Student: What is the starting design, and how does it sit on its target?
The target is a LysM domain-containing protein from Microbacteriaceae: MAEAPAPELTGNPEVPAEPIPEGPAVDLGAIPGAQAAPEYDGAGNPISYTVIEGDSFFDIAQRFDLPMQQLLRMNPKVAGLGEDIYLRQVINLDWTKTG
The design is a helical minibinder of 94 residues: SKEIERTIKKLEDLYYLLADYAKEKEGPFPELVIKEYYKNVEKLIDLLGEDAKEVRELFKSYSVDDFNNLENVRKFLVLLLRAYERKKEKAASQ

Predicted complex (target, then binder):
Amino acid sequence: MAEAPAPELTGNPEVPAEPIPEGPAVDLGAIPGAQAAPEYDGAGNPISYTVIEGDSFFDIAQRFDLPMQQLLRMNPKVAGLGEDIYLRQVINLDWTKTG
Amino acid sequence: SKEIERTIKKLEDLYYLLADYAKEKEGPFPELVIKEYYKNVEKLIDLLGEDAKEVRELFKSYSVDDFNNLENVRKFLVLLLRAYERKKEKAASQ
């Protein structure tokens, strides 16, 4: 067998079939696109995030270690695939609720 | 590095969003989503440097609109994952 070939340009490349399992939010720290302070519960868990200028849904998901599909499920009021969030919108981060 | 892994995770998440969207719709992907994907493909190519030089050459012929095609989205994700695996294997053989 030839060892690892040059990158394939066609064909049916392998990508993991299953997305990351759902889990609770973990604040990995502010990043571009998710820089505001979240709300915390009494135990210190992040429970919501209020959108500020320059934020994106995708970066919010990344900051809080949540799969984007999970964050959408948790936020049925968010339109589309998250591309249409708006300033001051409150994003639910508590995976036991829908926001 | 951590930045490479974060970018890969972001690309994987965006891929799953688009793959799921494609199951229900034949229309175009939301433009902001494919622009975000394109931007992060470019970023990952840059982060991987020489380990992604073949992917960089291929990428030169692609525009944002070409990523309005799930096969192209998947192609670049797989190529970049393979480039990262090669990078890790070279580091491990040191």

Tutor: Every structure and verdict here comes from computation, not from measured affinity. The binder's first helix runs from the target's Asp59, Gln62 and Asp65, across Phe58 and Met68, to a loop spanning Val15 to Pro19. Its second helix meets target Phe58, Leu81 and Glu83, and its fourth lies against the N-terminal stretch. Each candidate is compared with the parent, the best design so far.

Student: Take p.Lys9Met with p.Lys75Tyr. Binder Lys9 forms a salt bridge with target Asp65, and Lys75 touches target Leu9. What is the predicted effect on binding?

Tutor: Decline. The candidate has no reliable placement on the target. Methionine cannot keep the salt bridge, which may matter, but either swap could be responsible.

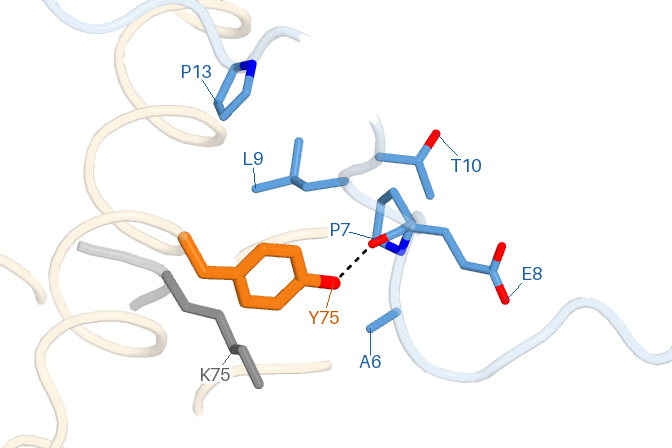
The p.Lys75Tyr swap near target Pro7, Glu8 and Leu9, with the old side chain gray, the new one orange and target residues blue. Here and below, any dashes link polar atoms that lie close in one sampled model; some don't hold up in repeat predictions, and the text doesn't count them.

Student: Next are p.Asp13Met and p.Arg74Phe. The old residues rest against target Met68 and Val15, respectively. Tighter, looser or the same?

Tutor: Much looser, by prediction, and the binding mode is uncertain. Both swaps replace a charge with a large nonpolar group, and their effects cannot be separated.

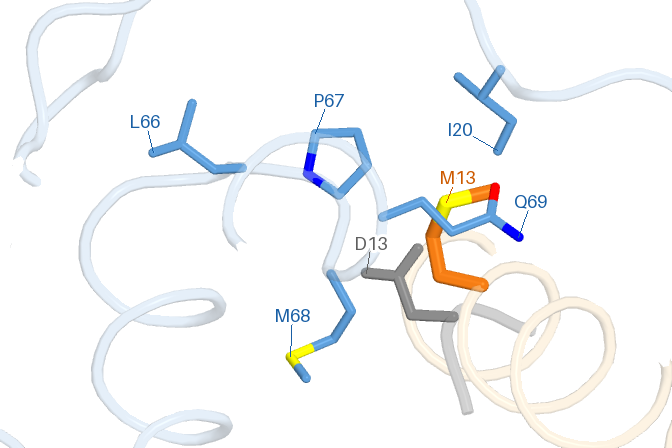
The p.Asp13Met swap beside target Ile20, Pro67, Met68 and Gln69.

Student: In helix 2, binder Glu36 touches target Phe58 and lies near the like-charged Asp59. Does p.Glu36His affect binding?

Tutor: It seems to: predicted binding weakens, and no dependable pose emerges. Removing a repulsion sounds helpful, so the contacts don't explain this.

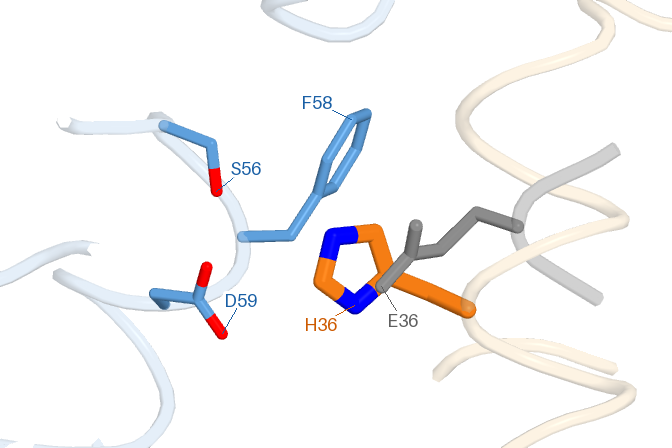
The p.Glu36His swap near target Ser56, Phe58 and Asp59.

Student: Binder Leu14 lies against target Phe58 and Met68, and Arg74 against Val15. Is p.Leu14Val with p.Arg74Lys predicted to bind less well than the parent?

Tutor: Yes, far weaker binding is predicted, with no trustworthy pose. Valine is shorter and less suited to helices, while lysine lacks arginine's broad, flat tip. Either could contribute.

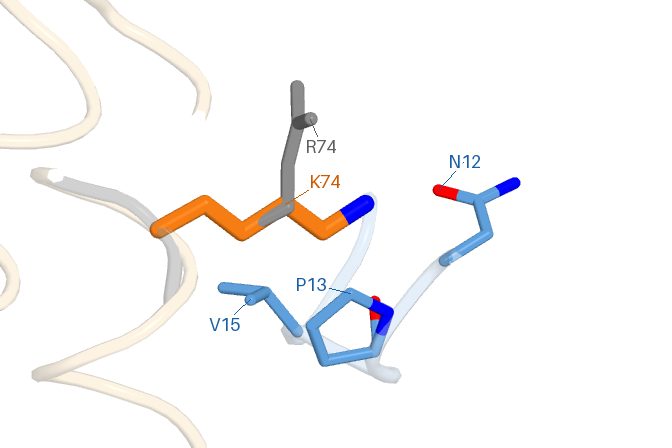
The p.Arg74Lys swap laid onto the parent's pose, near target Asn12, Pro13 and Val15.

Student: What about p.Asp13Ser alone, where the aspartate touches target Met68? Is that a stronger binder?

Tutor: No, it is predicted to be much weaker, and its position is unresolved. In this parent, serine apparently cannot stand in for aspartate, though that contact doesn't reveal why.

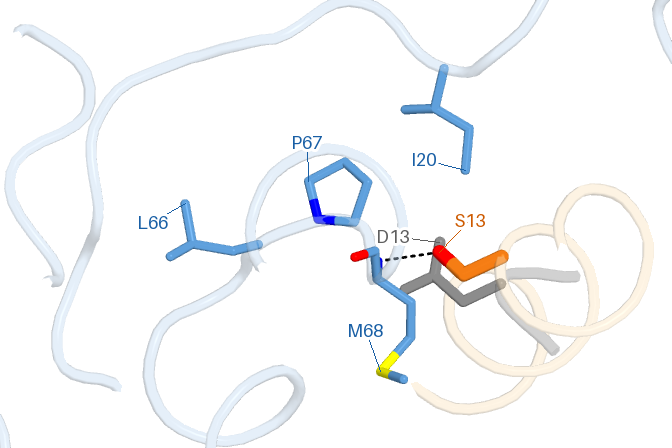
The p.Asp13Ser swap near target Ile20, Pro67 and Met68.

Student: Now p.Lys75Ile, in helix 4, where the lysine meets target Leu9. A verdict on the prediction?

Tutor: Decline. The complex cannot be placed with confidence. A nonpolar neighbour evidently doesn't guarantee that a nonpolar swap helps; lysine's reach or charge may be useful here.

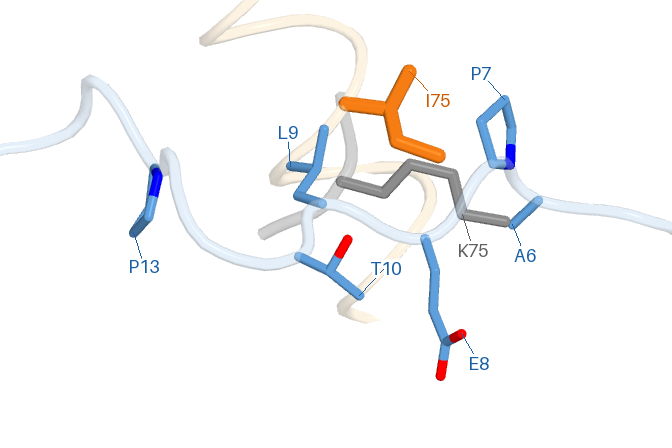
The p.Lys75Ile swap near target Pro7, Glu8 and Leu9.

Student: Binder Tyr16 hydrogen-bonds to the backbone of target Pro16 and Glu18 and leans on Glu18 and Pro19. What is the verdict on p.Tyr16Gln?

Tutor: About the same predicted binding, so the parent stays. Glutamine keeps the bond to Pro16, and binder Asp13 gains contact with target Pro67. The ring seems dispensable when another polar group can reach the loop's backbone.

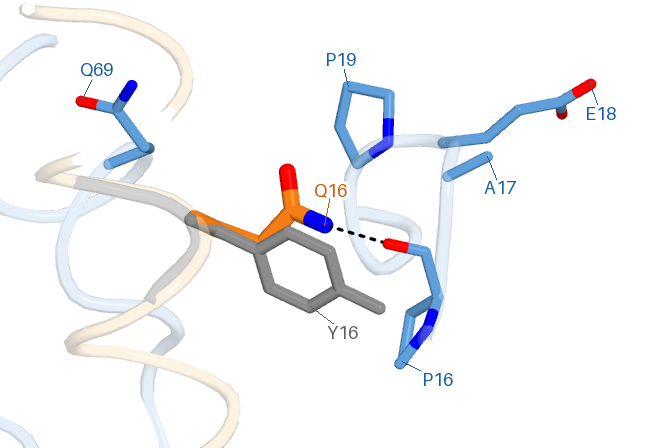
The p.Tyr16Gln swap beside target Pro16, Ala17, Glu18 and Pro19.

Student: Binder Arg82, in helix 4, only grazes target Glu8 and Glu14. Tell me whether p.Arg82Lys matters.

Tutor: It seems to: modelled binding weakens and the pose becomes doubtful. The charge is retained, so arginine's reach may count, but such faint contacts explain little.

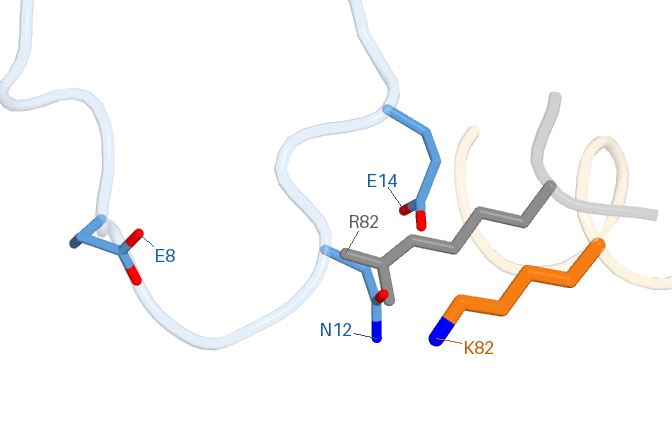
The p.Arg82Lys swap near target Glu8, Asn12 and Glu14.

Student: Binder Lys10 makes a salt bridge with target Asp59 and touches Gln62. Would one expect p.Lys10Tyr to bind less well?

Tutor: Yes, much weaker binding is predicted, without a credible pose. The salt bridge is necessarily lost, and tyrosine apparently fails to compensate in this setting.

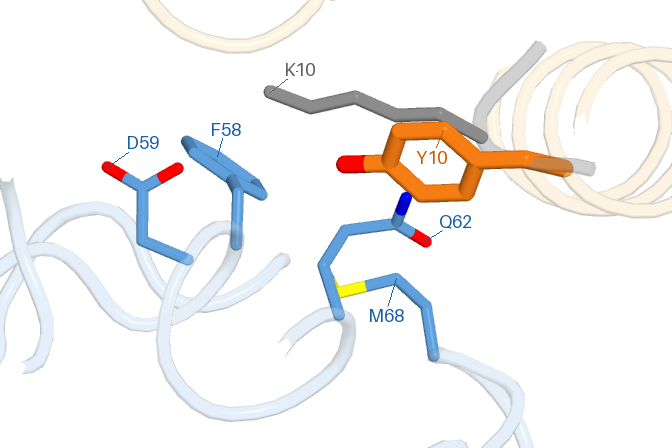
The p.Lys10Tyr swap among target Phe58, Asp59, Gln62 and Met68.

Student: The binder's own Asp65 sits in a loop with no lasting target contact. Is p.Asp65Glu stronger?

Tutor: No, it is predicted to bind about as well. Glutamate also stays clear of the target, probably explaining the tolerance. Binder Tyr16 picks up target Ile20, but the parent stands.

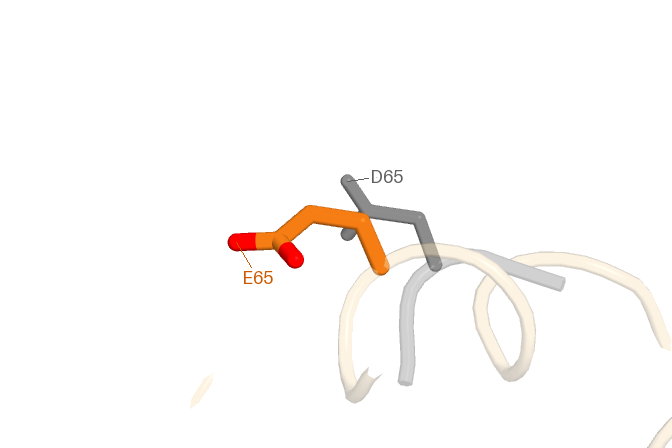
The binder's p.Asp65Glu swap, with no target residue close enough to draw.

Student: Consider p.Thr7Ile with p.Glu36Met. Binder Thr7 brushes target Gln62, and Glu36 sits by Phe58 and Asp59. The predicted consequence, briefly?

Tutor: Steep decline. No convincing arrangement appears, and neither swap can be singled out. Again, removing the charge at position 36 is not sufficient.

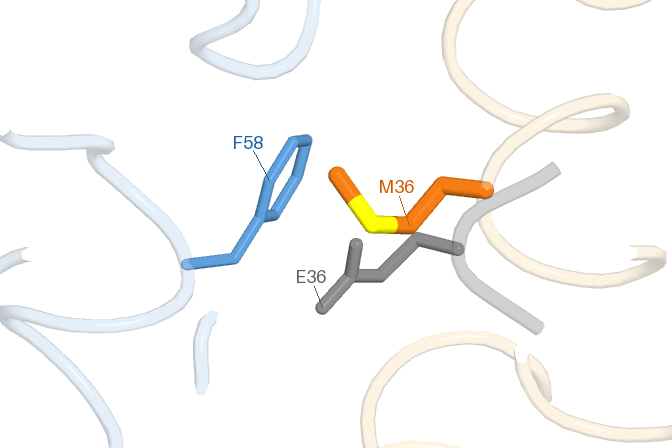
The p.Glu36Met swap beside target Phe58.

Student: Now p.Lys10Phe with p.Glu36His. Binder Lys10 contacts target Asp59 and Gln62, while Glu36 neighbours Phe58 and Asp59. Tighter, looser or the same?

Tutor: Tighter, by prediction, and this becomes the parent. The pose shifts: Phe10 lies against target Gln62 and Met68, and His36 against Phe58. Binder Arg6 gains target Leu28 and a salt bridge to Asp65, and Asp13 gains Pro67. Binder Leu14 loses Phe58 and Met68, and Tyr16 loses Pro19.

Histidine alone fared worse, as did tyrosine at position 10. Perhaps this nonpolar patch prefers a ring without a hydroxyl, or perhaps removing Lys10 works only when Glu36 no longer repels target Asp59. Phenylalanine is not tested alone, so the credit belongs to the pair.

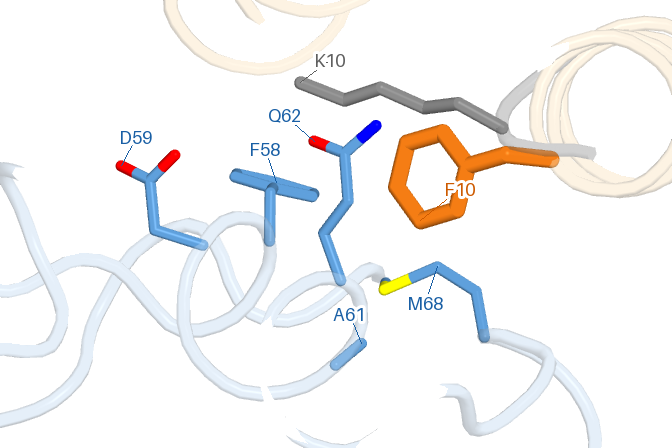
The p.Lys10Phe swap among target Phe58, Ala61, Gln62 and Met68.

Student: Binder Lys23, in helix 1, has no persistent target contact. Does p.Lys23Val affect binding?

Tutor: It doesn't appear to in the prediction. The pose moves, but valine finds no steady partner either, suggesting a position outside the interface. The swap is not kept.

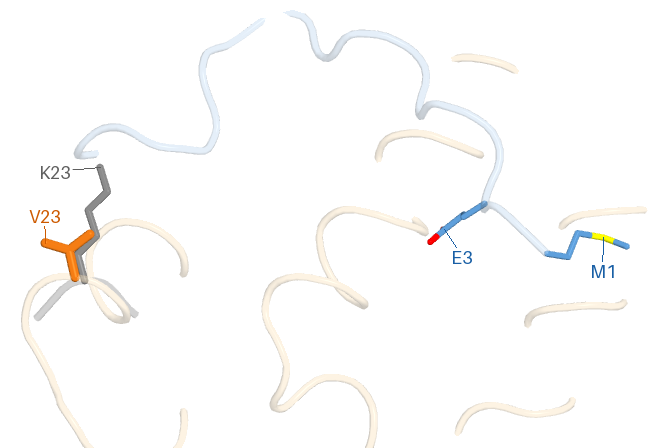
The p.Lys23Val swap with target Met1 and Glu3.

Student: In this parent, binder Asp13 touches target Ile20, Pro67 and Met68, and hydrogen-bonds to the Met68 backbone and to Gln69, backbone included. Is weaker binding predicted for p.Asp13Ser?

Tutor: No; far better binding is predicted, and it becomes the parent. Serine keeps Pro67, Met68 and the bond to Met68's backbone, with a backbone hydrogen bond to Gln69. Binder Lys9 gains a salt bridge and a hydrogen bond to target Asp65, and Phe10 reaches Phe58. Binder Leu17 loses Gln69, and Arg74 loses target Leu9.

The same swap did badly in the starting design. Plausibly, the shifted pose presses position 13 against the target, where a small hydroxyl can bond without burying a charge.

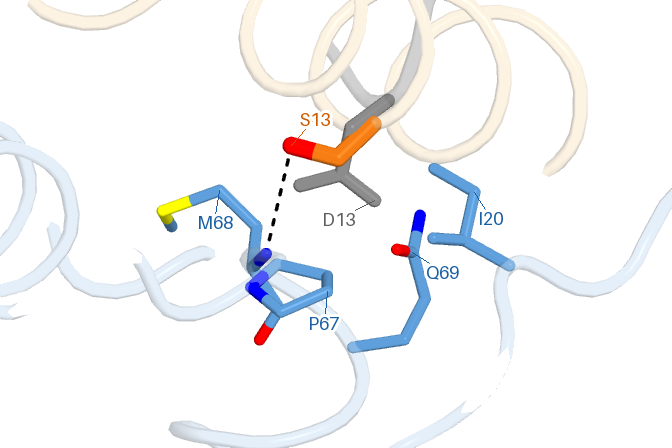
The p.Asp13Ser swap beside target Ile20, Pro67, Met68 and Gln69.

Student: Binder Lys53, in helix 3, makes no regular contact with the target. Is p.Lys53Glu a stronger binder?

Tutor: No, its computed binding is comparable, and the parent is unchanged. Glutamate makes no regular contact either, so the reversed charge is probably too remote to matter.

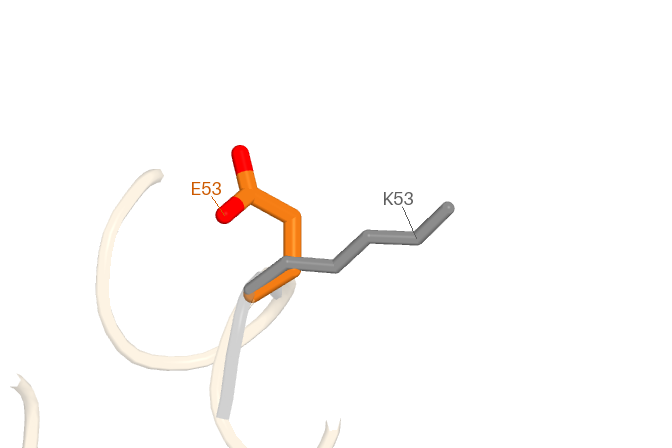
The p.Lys53Glu swap, with the parent laid onto the new pose and no target residue near enough to draw.

Student: Take p.Glu12Ile with p.Tyr16Gln. Binder Glu12 touches target Pro16; Tyr16 touches Val15 and Ile20 and bonds to the backbone of Pro16 and Ala17. A verdict on the prediction?

Tutor: Improvement. Both swaps are kept. Ile12 nestles against target Pro16 and Ile20, and Gln16 bonds to the backbone of Pro16 and Glu18, although binder Lys9 loses its hydrogen bond to Asp65's backbone. Isoleucine may take over the nonpolar contact while glutamine satisfies the loop. Glutamine alone was neutral, but in a different parent, so isoleucine cannot claim sole credit.

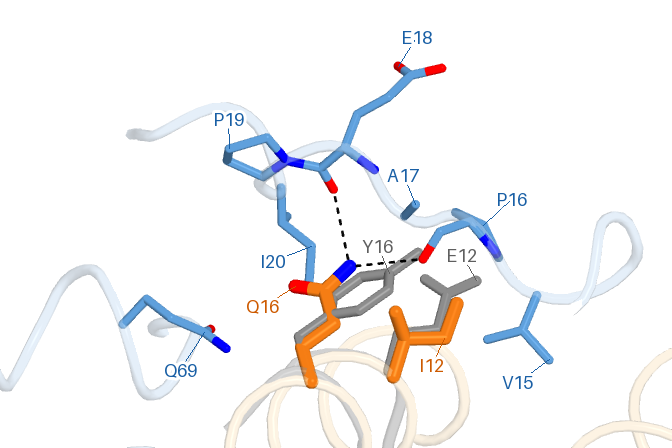
The p.Tyr16Gln and p.Glu12Ile swaps along target Val15, Pro16, Glu18 and Ile20.

Student: Which design is best overall?

Tutor: That last candidate, which carries p.Lys10Phe, p.Glu12Ile, p.Asp13Ser, p.Tyr16Gln and p.Glu36His. It has a confidently modelled interface and is predicted to bind far better than the start.
Its sequence is: SKEIERTIKFLISLYQLLADYAKEKEGPFPELVIKHYYKNVEKLIDLLGEDAKEVRELFKSYSVDDFNNLENVRKFLVLLLRAYERKKEKAASQ

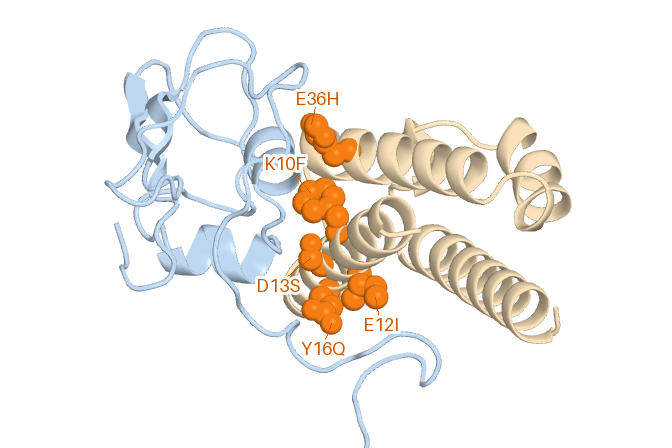
The whole final complex, with the target pale blue, the binder pale orange and side chains that differ from the start as orange spheres.

Student: So what does this target want from a binder?

Tutor: The predictions favor a nonpolar core along helix 1. Binder Phe10 covers target Phe58, Ala61, Gln62 and Met68, Leu14 and Leu17 also meet Met68, and Ile12 covers Pro16 and Ile20. Tyr21, Pro30 and Val33 gather around target Leu81.

They favor neutral polar groups facing the target's backbone: a small serine at 13, once Phe10 and His36 are present, and glutamine at 16. His36, adopted together with Phe10, bonds to target Ser56 and lies against Phe58. Around the rim, positive side chains suit the acidic target, with binder Arg6 and Lys9 at Asp65, Lys39 at Asp59 and Arg82 at Glu14.

Judging from the starting design, they disfavor tyrosine at 10, isoleucine at 75, lysine at 82 and histidine at 36 on its own, while the swaps at binder positions 23, 53 and 65 offer nothing. Above all, avoid treating a verdict as permanent, because a swap's predicted value can reverse when its neighbours and the pose change.